A minibinder for a bacterial DUF402 domain-containing protein

The target, a bacterial DUF402 domain-containing protein: MRVTPAPGDVVRVVMTKWGRRPHWEFDGVLLGSDHHGDWIGLSTGSTMSRPGADYVAPVDQVILVPAPGANAERGWVATFHAAHGPVHTYVDMTTPPYWDRFEVHAVDLDLDVIRGTAGRVWVDDEDEFAQHRVELGYPDEIVELAVATAERVHRAVLDEAAPFDGSAGTWLNLLAHR

The starting binder, 75 residues long: MNFPKVKALYVLKLFLRTGRVSDWQEAVRVLESYYENEGGKYSGEEREELRRLVKKFKETGTFEAAYELIDFLER

Backbone model:
């Protein structure tokens, strides 16, 4: 049996909060990889769960798990939505994601960069980040990572710099035609 | 990801696209639940504004009220 996933395999996304606290978990399908990273598909109707809450994907979505490399700021996970979704792009600031067999793991650090369906870009949940950095005891280097990554991602999303340049369209099309 | 906010945005945008009474009623239900479960994350002034906007949307059912809620959520 394979010990790492291949395109077409079911994989699990495991998001936690600092201190190994449970957060959102859900299954997706590994669509493939490119120089931006690994792309995971979530079809309409997919269920995401955390303790006390469920969410059902209202449109197709693809998740980019950023690749390690020369552009080494990997402290994020991006989700791109198909048409008529709630937002266009939703980027979670995280610890650098890593694979353990068929699971990808990241610690959600509260800050998000979002592009709405009308094109507006904003940074979300700054108050929650301020609260959690004290209550959950974020080390200084984690705070610095989250803030620096949010600033860089915010600029990249605003400027539509790769991978926020429409590259996800190919993967959304692949998901829709599976 | 803030899935409660994402769901709230989705139902409002669906109502704006369809204009259906059933979509309005579902959006009201979701937005009332959002206020109840997530309102505590806002400042006192912001929480009061959210309450007012949800009430207005429930009482009027207008596209204008839905857009005001979307603007609040997307700040």
């Amino acid at each position: 049996m394979r010990v790492t996933p291949a395109p077409g395999d079911v994989v699990r996304v495991v998001m936690t909060k600092w201190g190994r606290r449970p957060h959102w978990e859900f299954d997706g399908v590994l669509l493939g990889s490119d120089h931006h990273g690994d792309w995971i598909g979530l079809s309409t109707g997919s269920t995401m769960s955390r303790p006390g809450a469920d969410y059902v994907a209202p449109v197709d979505q693809v998740i980019l798990v950023p690749a390690p490399g020369a552009n080494a700021e990997r402290g994020w996970v991006a989700t791109f939505h198909a048409a008529h979704g709630p937002v266009h792009t939703y980027v979670d600031m995280t610890t650098p994601p890593y694979w353990d067999r068929f699971e990808v793991h990241a610690v959600d650090l509260d800050l998000d960069v979002i592009r709405g369906t009308a094109g507006r870009v904003w940074v979300d949940d700054e108050d929650e980040f301020a609260q959690h950095r004290v209550e959950l005891g974020y080390p200084d280097e984690i705070v610095e990572l989250a803030v620096a990554t949010a600033e860089r991602v915010h600029r990249a999303v605003l400027d539509e710099a790769a991978p926020f340049d429409g590259s996800a369209g190919t993967w959304l099309n692949l998901l829709a035609h599976r | 990801m803030n899935f409660p906010k994402v769901k709230a945005l989705y139902v409002l945008k669906l109502f704006l696209r369809t204009g259906r009474v059933s979509d309005w009623q579902e959006a009201v239900r979701v937005l009332e639940s959002y206020y109840e479960n997530e309102g505590g994350k806002y400042s006192g002034e912001e929480r009061e504004e959210l309450r007012r906007l949800v009430k207005k949307f429930k009482e009027t059912g207008t596209f204008e009220a839905a857009y005001e809620l979307i603007d609040f959520l997307e700040r």

The site spans target strands carrying W24, M48, Y55, Y90 and W122, a loop from H84 to P86, and an acidic stretch from D124 to E128. The binder meets it mainly through its N-terminus and first helix. All structures and binding effects here, however plausible, are computed and not measured. Each candidate is compared with the parent sequence, the best design so far.

Binder R17 rests on target H84, while binder E74 lies against target W122 and hydrogen-bonds through backbone to R120. Does R17H/E74D cost us any predicted binding?

Result: Yes, a great deal. No reliable bound structure emerges. Both side chains get shorter and may fall short of their partners, but their effects cannot be separated.

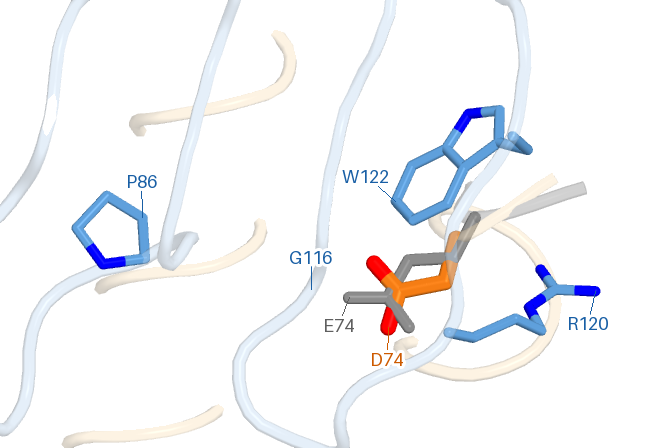
E74D near target R120 and W122, with the old side chain gray, the new one orange and target residues blue. Only one of the repeated predictions is pictured each time, with dashes for its possible hydrogen bonds; the text follows the consensus of the predictions, so the two can differ.

Binder N2 makes a backbone hydrogen bond to target Y90, and binder Y10 covers target P58, G85 and P86. Is N2L/Y10Q favourable or unfavourable for modelled binding?

Result: Strongly unfavourable, with no convincing placement. A backbone bond need not depend on the side chain, so losing the aromatic ring against two prolines is the likelier cause.

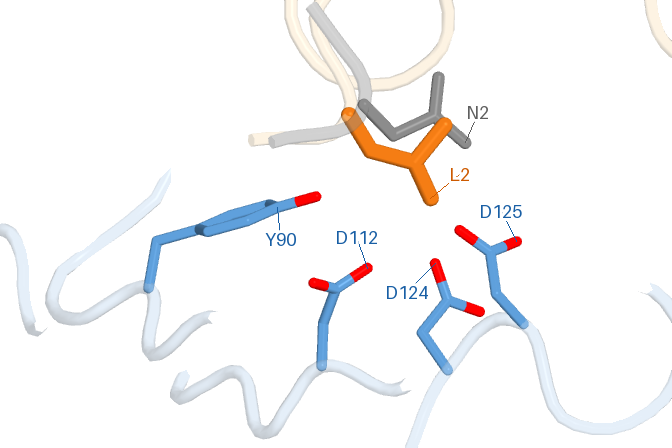
N2L near target Y90, D124 and D125.

Binder V6 sits among target Y55, P86 and Y90, while binder V54 has no lasting target contact. Does V6L/V54I enhance predicted binding?

Result: Yes, greatly. L6 keeps those neighbours and also reaches target V87, while I54 stays clear. Leucine probably fills this hydrophobic pocket better, though I54 could help within the binder. Both changes enter the parent sequence.

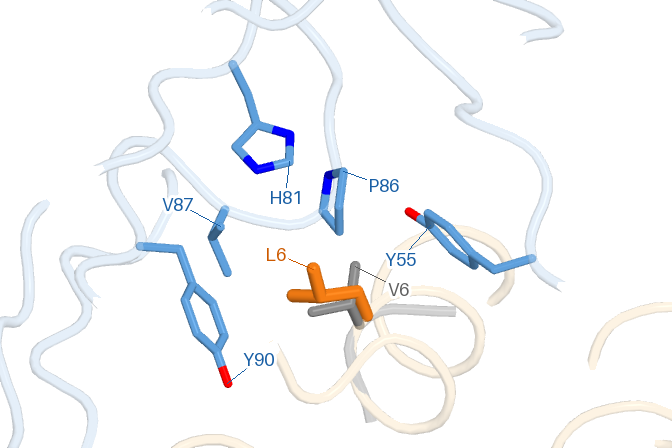
V6L with target Y55, P86, V87 and Y90.

Binder P4 touches target W24, and L6 occupies its pocket. Would you expect P4H/L6Q to push computed affinity up or down?

Result: Sharply down, and the complex cannot be modelled with confidence. A polar amide plausibly suits the greasy pocket poorly, and losing proline may also disturb the start of the helix.

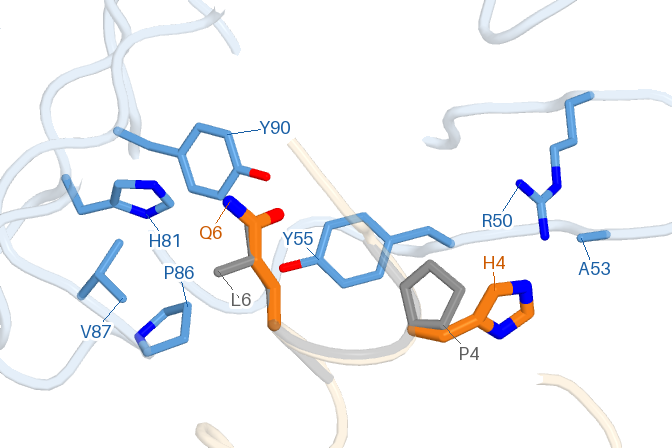
L6Q and P4H overlaid on the parent's pose, near target Y55, P86, V87 and Y90.

Binder K7 leans on target Y55, and E74 on target W122. Is there a predicted binding cost to K7D/E74M?

Result: Yes, binding is predicted to weaken. D7 still touches Y55, and M74 keeps its contacts while adding packing against target R120. Binder K13 loses its hydrogen bond to the backbone of target P86 and now just rests against it, which may explain the cost.

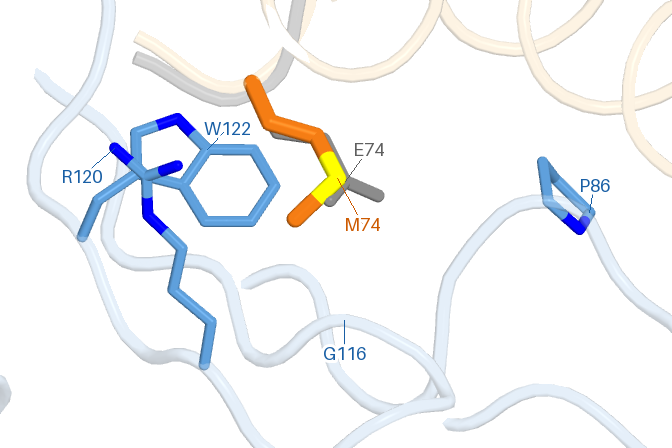
E74M beside target R120 and W122.

Binder F3 nestles among target W24, F26, M48 and Y55, while binder L73 grazes target W122. Would the predictions call F3E/L73Q favourable or unfavourable?

Result: Very unfavourable, leaving no trustworthy complex. Burying a carboxylate among aromatic rings and methionine is probably costly, although Q73 might also unsettle the binder's last helix.

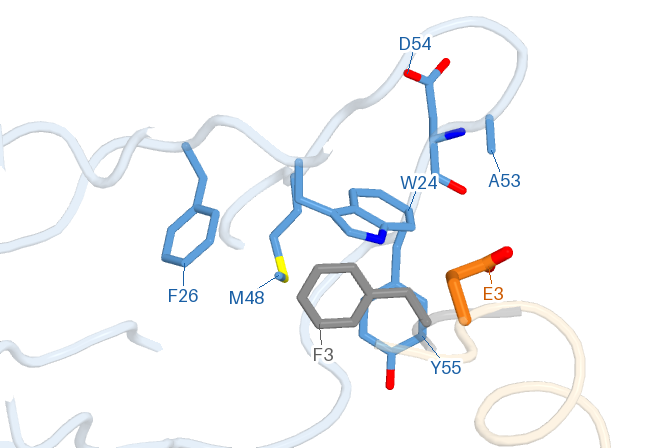
F3E with target W24, F26, M48 and Y55.

Binder F3 and L6 fill neighbouring hydrophobic sites that share target Y55. Does F3H/L6A enhance modelled binding?

Result: No, it reduces it severely, and no dependable pose is found. Histidine is smaller and more polar than phenylalanine, and alanine would leave a gap, so both sites may suffer.

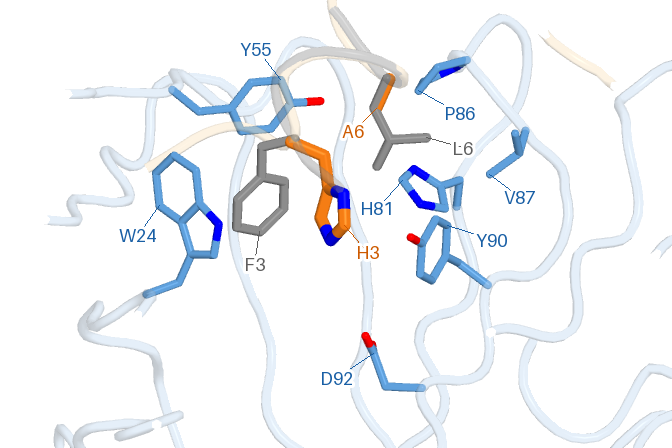
L6A and F3H overlaid on the parent's pose, near target W24, Y55, P86 and Y90.

Binder E46 sits near the like charge of target D127, and E74 meets target R120 and W122. Which way does E46D/E74L move predicted affinity?

Result: Down. D46 draws away from the target and L74 keeps the old contacts. However, binder K41 loses its salt bridge to target E128, and Y10 leaves target G85. Those losses may outweigh any relief from repulsion.

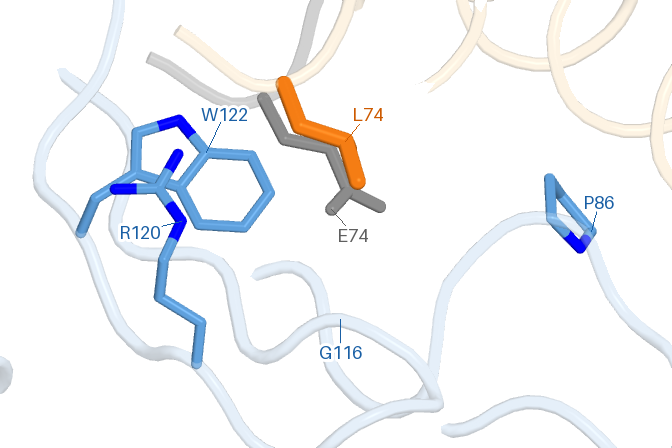
E74L beside target R120 and W122.

Binder L6 touches target Y55, P86, V87 and Y90, and E74 lies on target W122. Does L6V/E74M cost us anything in computed binding?

Result: Yes, heavily. V6 no longer reaches V87, and the K41 salt bridge goes, although M74 gains a backbone hydrogen bond to W122. The drop exceeds that of K7D/E74M, which supports the value of leucine at position 6.

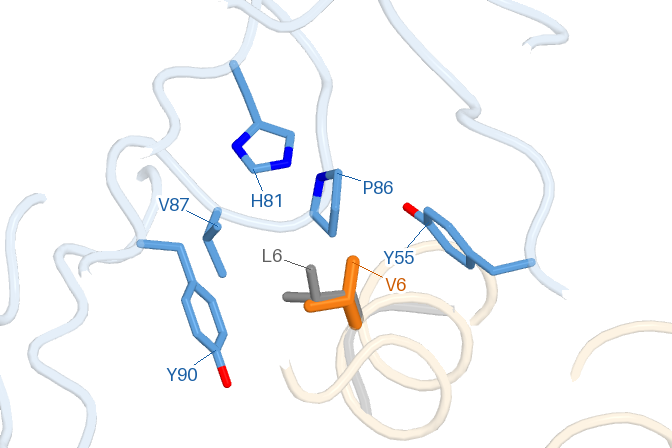
L6V with target Y55, P86, V87 and Y90.

Binder K7 contacts target Y55, while binder K41 pairs with target E128 but lies near the positive R50. Is K7D/K41R favourable or unfavourable in the model?

Result: Neither; it looks neutral, and the parent sequence stays. R41 bridges target D125 and E128, D7 keeps Y55, and binder L6 loses touch with Y55. These effects may cancel. Since D7 is tolerated here, M74 becomes the likelier source of the K7D/E74M loss.

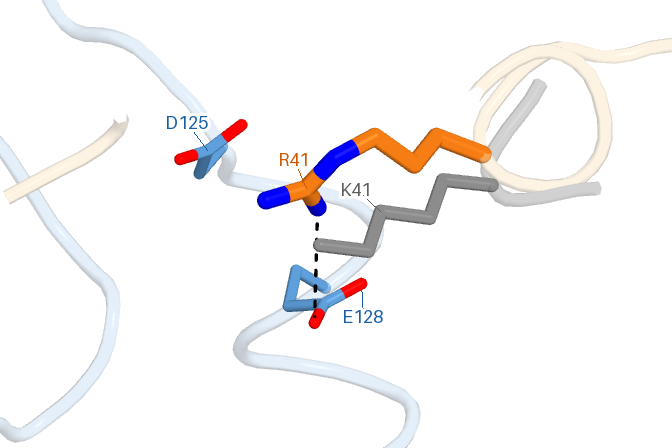
K41R with target D125 and E128.

Binder N2 bonds through backbone to target Y90, which also borders L6. Does N2L/L6W strengthen predicted binding?

Result: No, it weakens it greatly. L2 preserves the backbone bond, while W6 gains target H81 but loses V87. Tryptophan is probably too bulky to seat as leucine does, though L2 may share the cost.

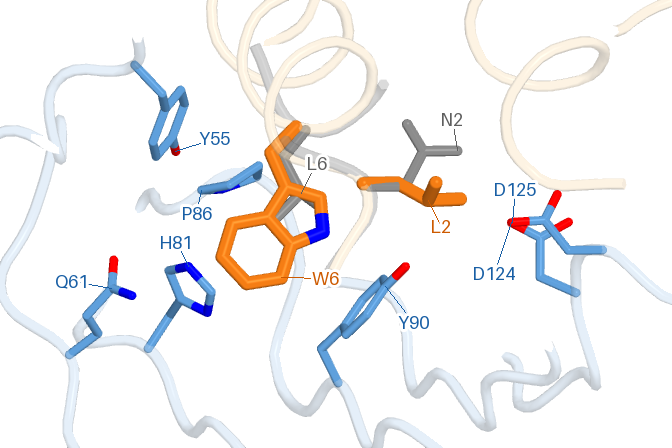
L6W and N2L near target Y55, H81, P86 and Y90.

Binder F3 contacts target W24, F26, M48 and Y55, and binder E36 has no stable partner on the target. Does F3Y/E36K send expected affinity up or down?

Result: Up, and both changes join the parent sequence. Y3 retains all those neighbours except F26, K36 makes no steady contact, and binder M1 shifts its packing from target F26 and D92 to T79 and Y90. Binder Y10 slips off target G85. The contacts do not explain the gain, and neither change can be credited alone.

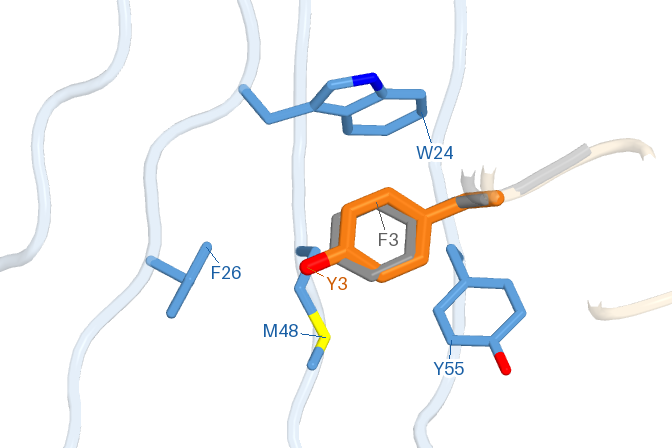
F3Y with target W24, F26, M48 and Y55.

Binder Y3 now rests on target W24, M48 and Y55, with E74 still against target W122. Do we lose any modelled binding with Y3S/E74Y?

Result: Yes, a large amount, and no credible complex forms. Serine probably leaves the aromatic site largely empty, and the bulk of Y74 may add to the loss.

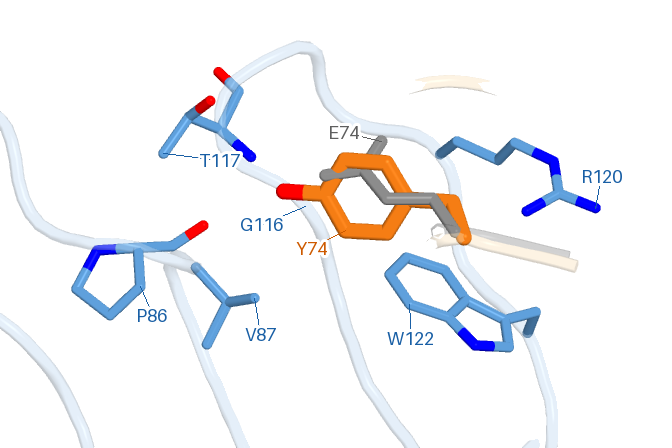
E74Y overlaid on the parent's pose, near target T117, R120 and W122.

Binder M1 touches target T79 and Y90 and makes backbone hydrogen bonds to W24, D92 and D108. Binder K41 now only brushes target E128. Is M1P/K41Q favourable or unfavourable for predicted binding?

Result: Neither, it seems, so the parent sequence is kept. P1 retains only the W24 bond and sits against Y90 and D92, while Q41 skims target D125. Binder Y3 picks up target F26 and Y10 regains G85, perhaps compensating for the lost bonds.

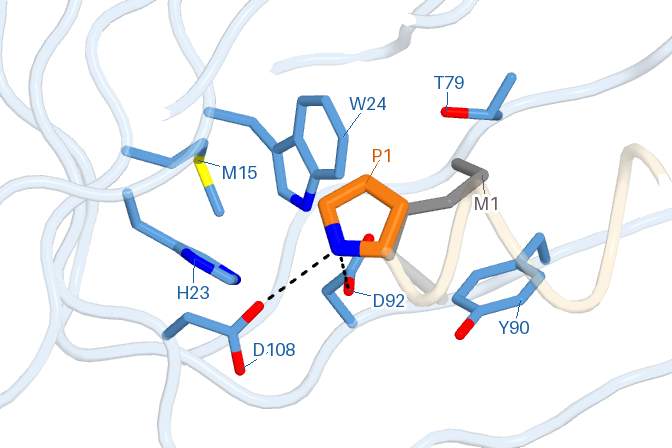
M1P with target W24, T79, Y90, D92 and D108.

Binder K13 hydrogen-bonds to target T117 and the backbone of P86, and E74 bonds through backbone to target R120. Does K13L/E74K enhance computed binding?

Result: No, it reduces it. L13 touches P86 but makes neither hydrogen bond, and K74 keeps target W122 while losing the R120 bond. Leucine has no side-chain donor, and lysine may be repelled by the arginine, so either could be responsible.

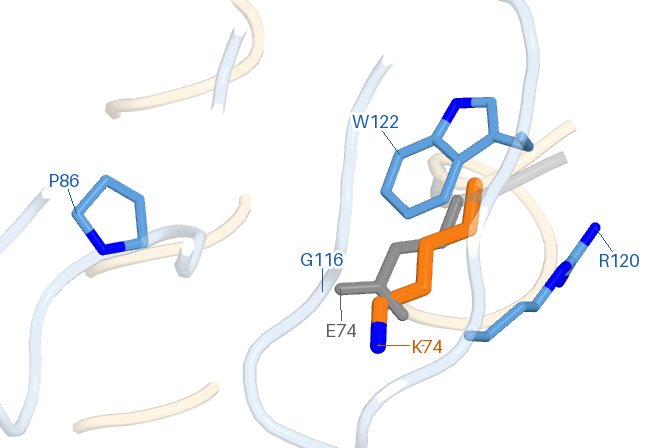
E74K beside target R120 and W122.

The best design carries F3Y/V6L/E36K/V54I. It is predicted to bind far better than the starting binder, with a confidently modelled interface.

Its sequence: MNYPKLKALYVLKLFLRTGRVSDWQEAVRVLESYYKNEGGKYSGEEREELRRLIKKFKETGTFEAAYELIDFLER

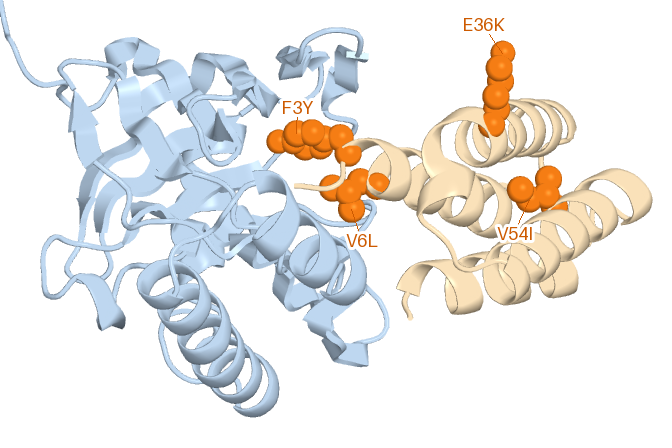
The final complex, with the target pale blue, the binder pale orange and the side chains that differ from the start as orange spheres.

What, then, does this target want? The predictions favour a large aromatic residue at binder position 3, against target W24, M48 and Y55, and leucine at position 6, among target Y55, P86, V87 and Y90. They favour keeping binder Y10 over target P58 and P86, a long hydrogen-bond donor such as K13 toward target P86 and T117, and probably R17 on target H84. They also favour leaving E74 by target R120 and W122, since every candidate replacing it does worse, even when its contacts survive. Binder positions 1, 7 and 41 look more forgiving.

Because the changes come in pairs, each preference is an inference. The clearest things to avoid are small or strongly polar side chains at position 3, anything smaller, more polar or much bulkier than leucine at position 6, and the loss of the ring at position 10.